Designing a minibinder against a Sphingomonas 6-phosphogluconolactonase

A tryptophan on the N-terminal strand of this target, 6-phosphogluconolactonase from Sphingomonas, is the landmark of the binding site. Several hydrophobic side chains of the 64-residue starting binder gather around it, and two binder strands pair with target strands. All structures and binding outcomes here come from computer prediction, and none is measured.

Target sequence: MTEIEWWDYDDAGELAEAVAGDVQFVIESAIDARGSAVVALAGGKTPFPAYEKLAAAKLDWKRVTIVPTDDRLVPMGDPLSNVTALGKLFVPKGARVFPITSDKAEDYKAAGRAADARLQDLHWPLDLCLLGVGGDGHTASIFPGADFDEALNGPKERRALGVMPDPLPPEAPVARVTLSAAAI

Starting binder: MKKSYLLIKINKKGRETFVYVVFPEGDEEFLRKLFSFLSLLFPDAPDLLELFKSGKLKRRRRRR

Co-folded model of the target and the binder:
Amino acid sequence: MTEIEWWDYDDAGELAEAVAGDVQFVIESAIDARGSAVVALAGGKTPFPAYEKLAAAKLDWKRVTIVPTDDRLVPMGDPLSNVTALGKLFVPKGARVFPITSDKAEDYKAAGRAADARLQDLHWPLDLCLLGVGGDGHTASIFPGADFDEALNGPKERRALGVMPDPLPPEAPVARVTLSAAAI
Amino acid sequence: MKKSYLLIKINKKGRETFVYVVFPEGDEEFLRKLFSFLSLLFPDAPDLLELFKSGKLKRRRRRR
């Protein structure tokens, strides 16, 4: 049976601190048990305060690999790039922040295949995955559209795929690469 | 501002993945959509939506 806990906080800062402490503990435990930790982190406003607190923690960051759960197909450095935002926090600490997009992304399906190929060499399954949820209830880049069923129900060994949301979200009207449901 | 998280422990091949879902305060419609989607995302945990609908999920407030 799936274990599930539901925690409510009146203060977003207290939640961010609690989540950061939990994530730190999971990372430390993975490093102690296996010598490294592989974690997937979502972008966006909701989880980012927790990441700021996590980045301030004392960890053996060189043993930590961070993968975005999804990213927008935009150039490195773009405000919409999740790997850019995560990199600013965690690369200075010594963590490996693993991109799932590339500057050569012409075709969003090809971008997904390239990300999937690169992801195969990580130590699956993930130790931790942190998902943010917007007001519409969606998480990661598993959106309605032509790619929805493949993201949820595709081959178990595939870790990532390209997706084109339909409709395109106004704040980020571009294709994306997402980790598959199987990878999560 | 009020926010919540779910912690879901997923066992894959004898190892646990810890899944944190961080979300803002929402009404019943938002929560129904969220748990419906989580049930799709985690097919080996089909009872998530039913646990929500039944009111059996205990909501906790931890301080210290």
């Amino acid at each position: 049976m799936t274990e599930i806990e539901w925690w409510d906080y009146d203060d977003a800062g207290e939640l961010a601190e609690a989540v950061a402490g939990d994530v730190q503990f999971v990372i430390e435990s993975a490093i102690d048990a296996r010598g490294s930790a592989v974690v997937a982190l979502a972008g966006g406003k909701t989880p980012f305060p927790a990441y700021e607190k996590l980045a301030a923690a004392k960890l053996d960051w060189k043993r930590v690999t961070i993968v975005p759960t999804d990213d927008r197909l935009v150039p490195m450095g773009d405000p919409l790039s999740n790997v850019t935002a995560l990199g600013k926090l965690f690369v200075p600490k010594g963590a490996r922040v693993f991109p799932i997009t590339s500057d050569k992304a012409e075709d969003y399906k090809a971008a997904g295949r390239a990300a999937d190929a690169r992801l195969q060499d990580l130590h699956w399954p993930l130790d931790l995955c942190l998902l943010g949820v917007g007001g519409d209830g969606h998480t990661a880049s598993i959106f309605p559209g032509a790619d929805f069923d493949e993201a949820l129900n595709g081959p178990k060994e595939r870790r990532a795929l390209g997706v084109m949301p339909d409709p395109l979200p106004p704040e980020a009207p571009v294709a994306r690469v997402t980790l598959s449901a199987a990878a999560i | 501002m009020k926010k919540s998280y779910l912690l879901i422990k997923i066992n894959k091949k004898g190892r646990e993945t810890f899944v944190y879902v961080v979300f803002p305060e929402g009404d019943e419609e938002f929560l129904r959509k969220l748990f419906s989607f989580l049930s799709l995302l985690f097919p080996d945990a089909p009872d998530l939506l039913e646990l929500f609908k039944s009111g059996k999920l205990k909501r906790r407030r931890r301080r210290r």

Each mutant is compared with the parent, the best design up to that point. Residues belong to the binder unless identified as the target's.

What happens with phenylalanine in place of Lys3 and lysine in place of Arg15? The mutant comes out ahead in the prediction and becomes the parent. On the first strand, Phe3 keeps the backbone hydrogen bond to target Tyr9 and extends its packing from target Ala12 to Asp11, Leu15 and Thr46. On the second, Lys15 preserves the salt bridge to target Asp127, still near the like charge of target Arg34. The added packing may help, but the substitutions cannot be credited separately.

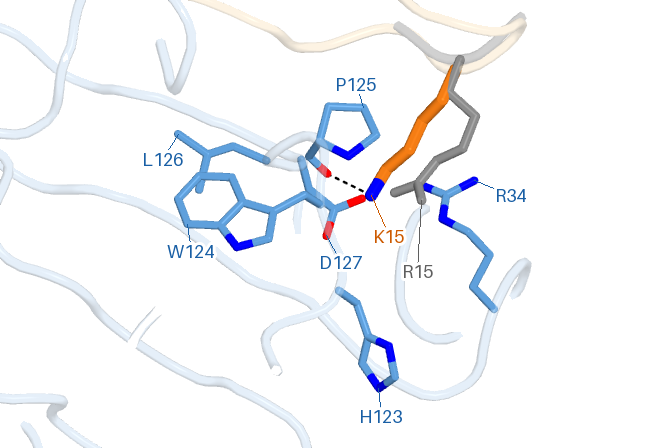
Lysine in place of Arg15 near target Arg34, Pro125 and Asp127, with the old side chain gray, the new one orange and target residues blue. Here and below, any dashes link polar atoms that lie close in one sampled model; the text counts only contacts that most of the models share.

How does the binder fare with asparagine in place of Ile8 and glutamine in place of Phe23? The pair is predicted to be severely damaging. Asn8 trades target Ile4 for Trp6, while Gln23 loses the ring's hold on target Trp6 and Val133. The binder shifts, and Phe3 loses its backbone bond. Polar amides probably suit these hydrophobic surroundings poorly.

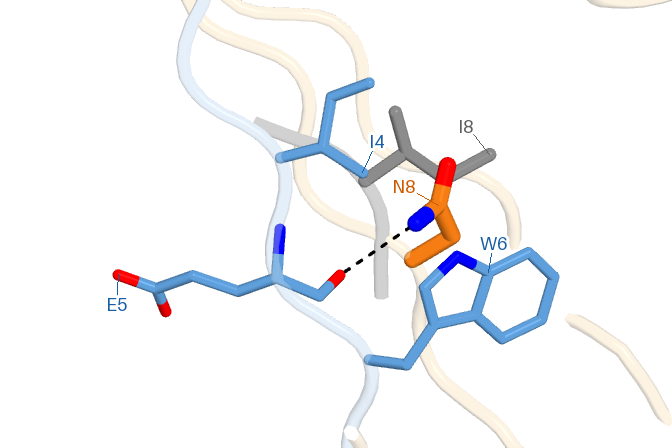
Asparagine in place of Ile8 near target Ile4 and Trp6, with the old binder overlaid on the new pose.

What about phenylalanine in place of both Lys2 and Ser4, with arginine in place of Phe18? This mutant comes out far behind in the prediction. Phe2 still lies against target Asp10, but Phe4 exchanges a hydrogen bond to target Asp8 for packing against that residue and target Trp6. Arg18 maintains the second strand's pairing yet loses contact with target Val26. A ring beside an acid and a charge beside a valine are both plausible mismatches.

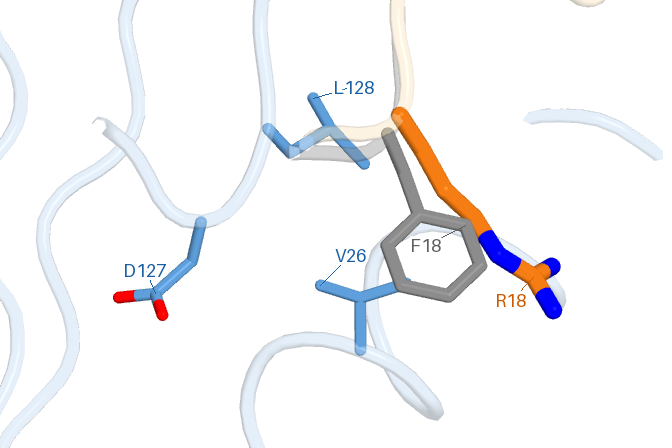
Arginine in place of Phe18, with target Val26, Asp127 and Leu128.

What follows from glutamate in place of Phe3 and isoleucine in place of Leu57? The combination is predicted to be neutral, and the parent stays. Glu3 retains the backbone bond and the contact with target Ala12 but gives up the ring's other packing. Ile57, in a loop, touches target Ile4 as well as Trp6. Either the ring at position 3 matters little or the isoleucine compensates.

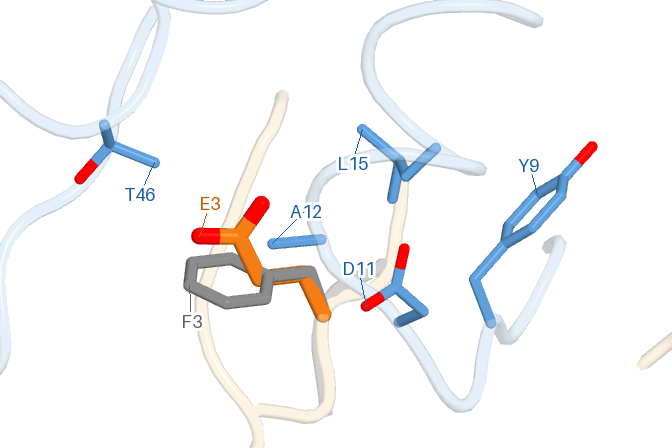
Glutamate in place of Phe3 among target Tyr9, Ala12, Leu15 and Thr46.

Suppose the binder has proline in place of Leu7, valine in place of Thr17 and lysine in place of Arg60: what then? The result is predicted to be strongly deleterious. Proline has no amide hydrogen, and the first strand's backbone pairing with target Glu5 disappears. Valine has no hydroxyl, and the bond to the backbone of target Leu126 goes too. Lys60 keeps the third strand paired and gains a salt bridge to target Glu5, so the other two substitutions are the likelier causes.

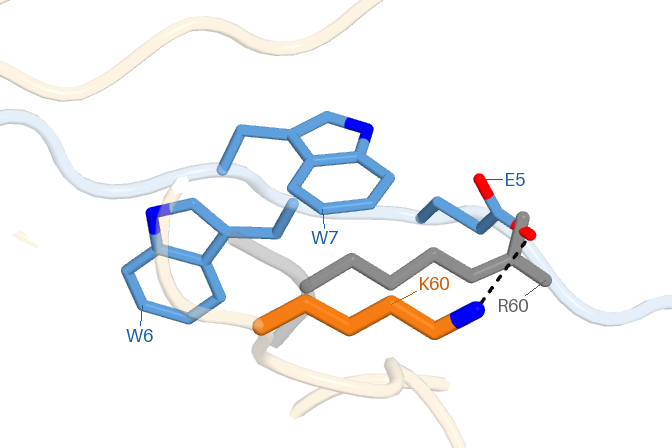
Lysine in place of Arg60 beside target Glu5, Trp6 and Trp7.

What is the effect of asparagine in place of Phe3, tyrosine in place of Leu34 and asparagine in place of Arg59? The mutant falls far behind in the prediction. Asn3 adds hydrogen bonds to the target backbone at Asp10 and Ala12, and Tyr34, on the first helix, adds one to target Thr139. However, Asn59 loses the arginine's salt bridge to target Asp8 and its packing against target Trp6. That loss may outweigh the new bonds, though the bulkier tyrosine could also contribute.

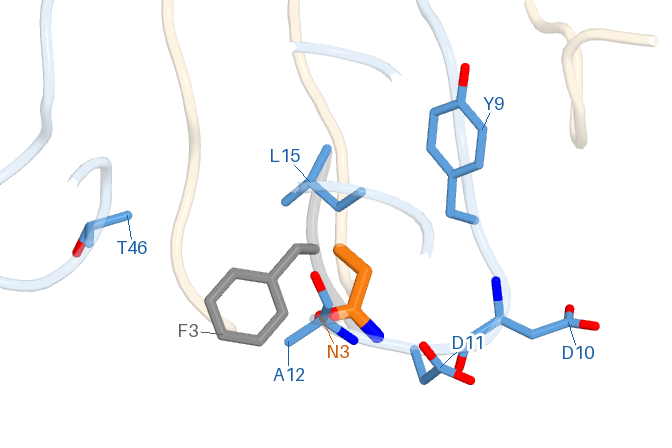
Asparagine in place of Phe3, with target Tyr9, Asp10, Asp11 and Ala12.

Where do alanine in place of Val22 and histidine in place of Leu41 leave the design? They are predicted to be highly damaging. Ala22 still pairs with target Leu131 but no longer reaches target Leu15, Thr46 or Leu130. His41, on the first helix, extends from target Ala181 to Ile142, Leu152 and Ile184. The likely costs are a gap beside the second strand and a polar ring among nonpolar groups.

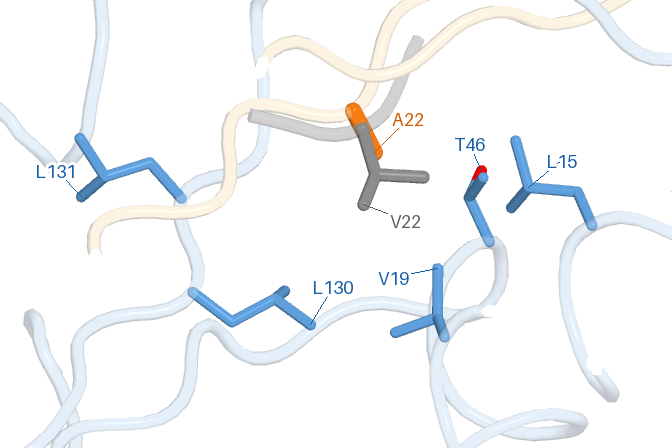
Alanine in place of Val22, with target Leu15, Thr46, Leu130 and Leu131.

How do methionine in place of Tyr5 and leucine in place of Phe52 compare with the parent? They are predicted to be tolerated, with no gain to carry forward. Met5 keeps the backbone pairing and packs against target Trp7 and Val19, while losing target Tyr9, Leu15 and the hydrogen bond to Asp22. Leu52, on the second helix, still meets target Trp6. Hydrophobic side chains without rings seem sufficient at both positions.

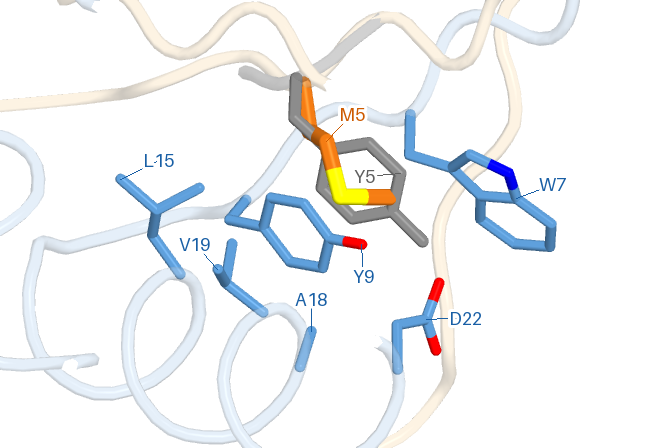
Methionine in place of Tyr5 near target Trp7, Val19 and Asp22.

What comes of asparagine in place of Phe42 and glutamine in place of Arg63? The mutant comes out behind in the prediction. Neither new residue makes lasting contact with the target. Arg63, in the tail, only grazed target Trp7, whereas Phe42, just past the first helix, rested on target Ile184. Losing that hydrophobic contact is the more probable cause.

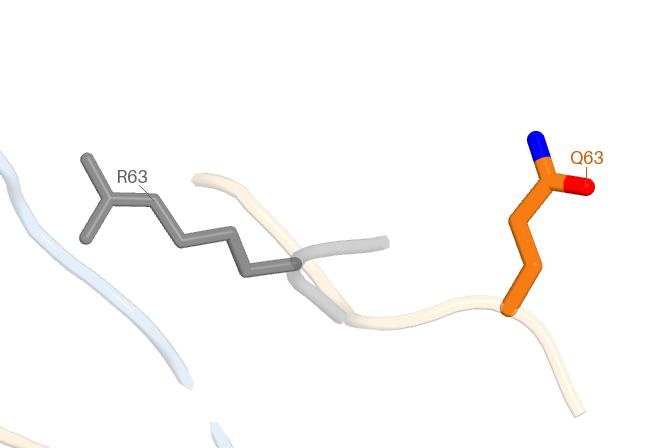
Glutamine in place of Arg63, with the old binder overlaid on the new pose and no target residue near enough to draw.

What does the prediction make of leucine in place of Glu16, tyrosine in place of Phe35 and methionine in place of Arg60? The set is predicted to be deleterious. Leu16 remains at the fringe of the interface, Tyr35 still touches target Trp6, and Met60 keeps its backbone bonds while adding contact with target Glu5. These contacts do not explain the decline. Burying a hydroxyl or removing a positive charge beside an acidic strand might be costly.

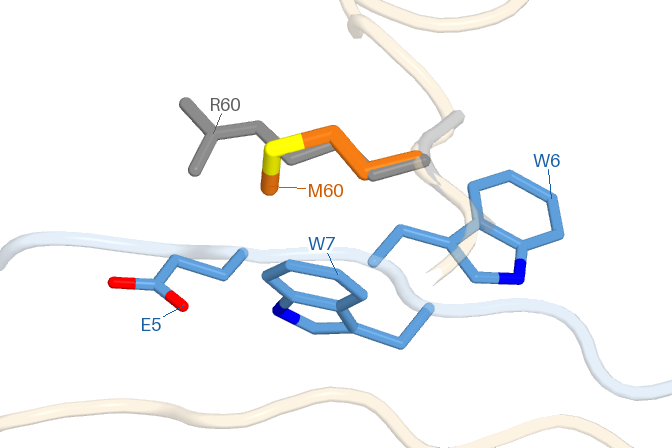
Methionine in place of Arg60 alongside target Glu5, Trp6 and Trp7.

What happens with histidine in place of Leu31, lysine in place of Arg60 and glycine in place of Arg62? The combination is predicted to be advantageous and becomes the parent. His31 takes over the first helix's leucine contact with target Trp6, and Lys60 preserves backbone bonds to target Trp6 and Asp8. Whereas Arg62 only brushed target Trp7, Gly62 forms a backbone hydrogen bond with target Asp8. Glycine's flexibility may let the third strand pair further, although its own contribution is not isolated.

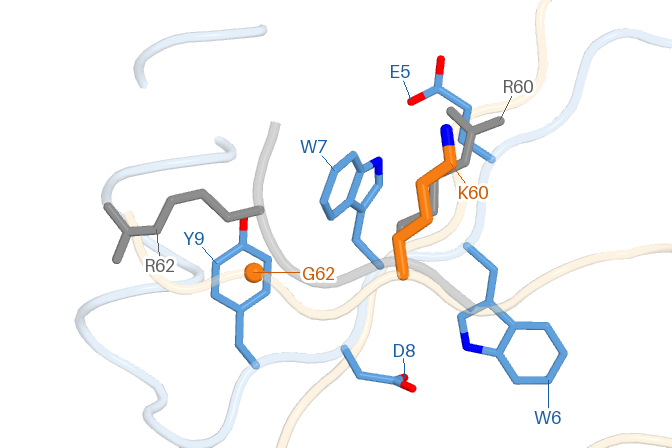
Lysine in place of Arg60 and glycine in place of Arg62, along target Glu5 through Tyr9.

How does this parent respond to leucine in place of Lys12, leucine in place of Phe30 and methionine in place of Phe37? The changes are predicted to be damaging. Leu12 cannot make the lysine's hydrogen bonds to the target backbone at Ala182 and Ile184. On the first helix, Leu30 trades target Val133 for Gly135. Phe37 covered target Gly137, His138, Thr139, Ile142 and Phe148, of which Met37 keeps only Phe148. A broad ring probably fits that surface better, but any of these losses could matter.

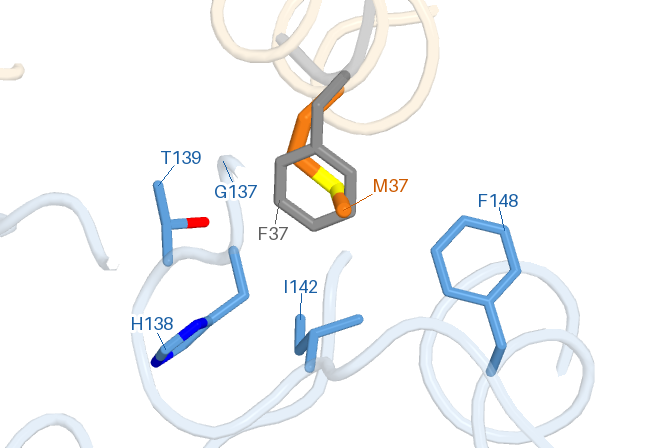
Methionine in place of Phe37, with target His138, Thr139, Ile142 and Phe148.

What about tyrosine in place of Met1 and glycine in place of Ala45? This mutant ends up behind in the prediction. The methionine hardly engaged the target, while Tyr1 packs against target Asp8 and Tyr9 and bonds through its backbone to target Asp10. Gly45 largely loses the alanine's contact with target Thr2. The contacts offer no clear explanation, though glycine may loosen the loop between the helices.

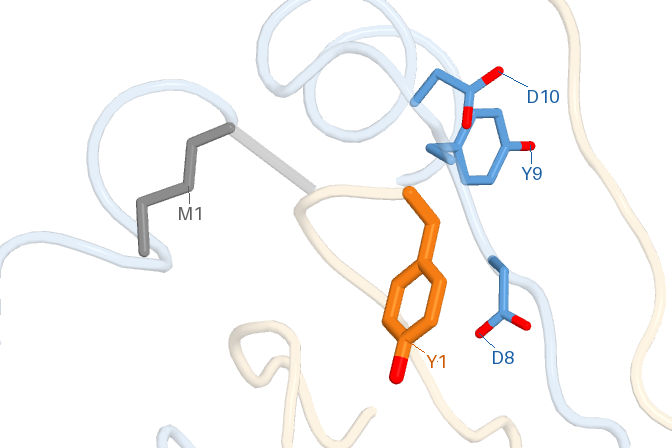
Tyrosine in place of Met1 near target Asp8, Tyr9 and Asp10, with the old binder overlaid on the new pose.

What results from glutamine in place of Lys33, glutamate in place of Asp47 and alanine in place of Arg63? They are predicted to be neutral together, leaving the parent unchanged. Lys33 only skimmed target Asp136, and Arg63 was similarly marginal near target Tyr9 and Glu14, so there is little to lose. In the loop between the helices, Glu47 keeps the aspartate's hydrogen bonds to target Thr2, suggesting that either acid serves.

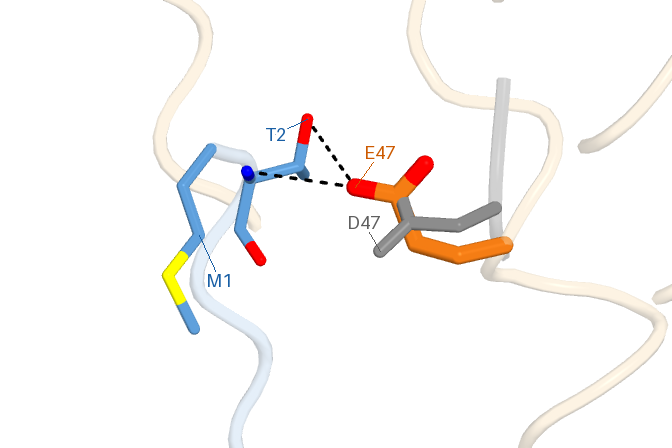
Glutamate in place of Asp47 beside target Met1 and Thr2.

How do isoleucine in place of Phe23 and glutamine in place of Arg64 fare? The pair is predicted to be deleterious. Position 64 scarcely meets target Glu14 with either side chain. Ile23 is hydrophobic but almost loses touch with target Trp6 and Val133, both of which the phenylalanine packed against. Together with the earlier glutamine at 23, this suggests the position needs the ring's reach.

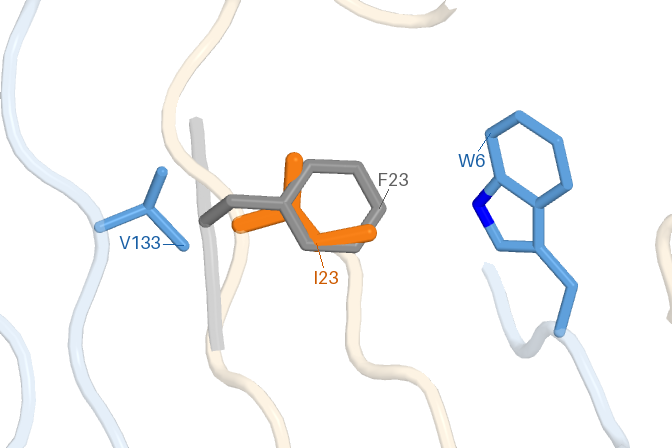
Isoleucine in place of Phe23, with target Trp6 and Val133.

What is the outcome of glycine in place of His31 and leucine in place of Phe35? The mutant comes out far behind in the prediction. Gly31 has almost no contact with target Trp6, and Leu35 keeps that tryptophan but loses target Ile4. Shrinking residues on adjacent helical turns probably leaves the indole poorly enclosed, and glycine may also destabilize the helix.

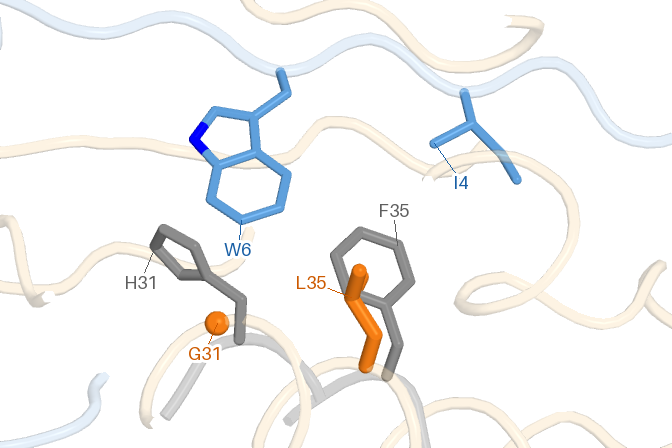
Glycine in place of His31 and leucine in place of Phe35, with target Ile4 and Trp6.

What do alanine in place of Leu34, phenylalanine in place of Leu57 and lysine in place of Arg64 do? They are predicted to be damaging. Ala34 retains only a trace of the leucine's packing against target Val133. Phe57 meets target Ile4 and Trp6 just as the leucine did, and Lys64 loses a faint contact with target Glu14. Reduced packing at 34 is a reasonable explanation, as is crowding at 57.

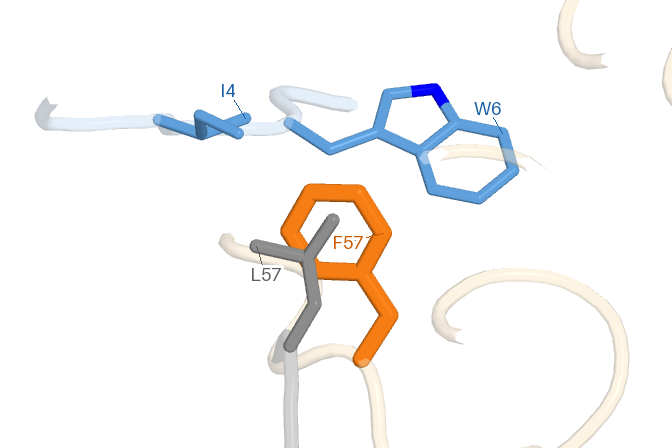
Phenylalanine in place of Leu57 next to target Ile4 and Trp6.

The best design overall carries Phe3, Lys15, His31, Lys60 and Gly62. It comes out ahead of the starting binder in the prediction, with a confidently modelled interface.

Final binder: MKFSYLLIKINKKGKETFVYVVFPEGDEEFHRKLFSFLSLLFPDAPDLLELFKSGKLKRKRGRR

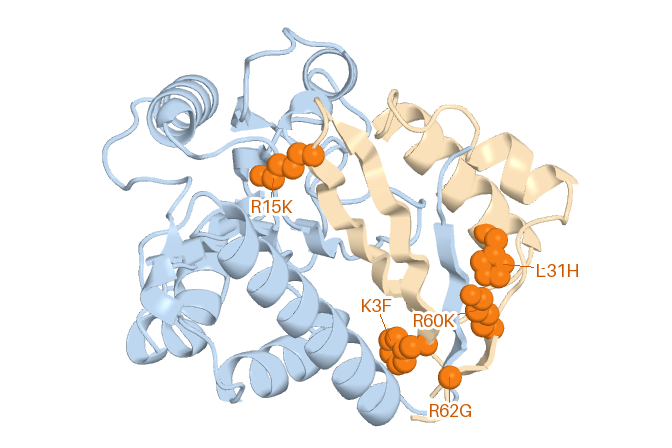
The final complex, with the target pale blue, the binder pale orange and side chains that differ from the start as orange spheres.

Because every mutant combines substitutions, the preferences of single positions remain inferences. The predictions favor continuous backbone pairing: binder positions 3 to 9 and 60 to 62 along the target's N-terminal strand, and 18 to 22 along target Asp127 to Leu131. They favor enclosing target Trp6 and Ile4 with phenylalanines at 23 and 35, isoleucine at 8, histidine at 31 and hydrophobic residues at 52 and 57. Phe18, Val22, Leu34, Phe37, Leu41 and Phe42 cover the target's other nonpolar patches.

The favored polar groups have specific partners: Ser4 and Arg59 with target Asp8, Lys12 and Thr17 with the target backbone, Lys15 with target Asp127, and an acid at 47 with target Thr2. Positions 3, 5, 33 and 63 appear more flexible. The predictions argue against proline in a paired strand, amides or charges on hydrophobic patches, and smaller side chains around target Trp6 at 23, 31 and 35 or against target Val133 at 34.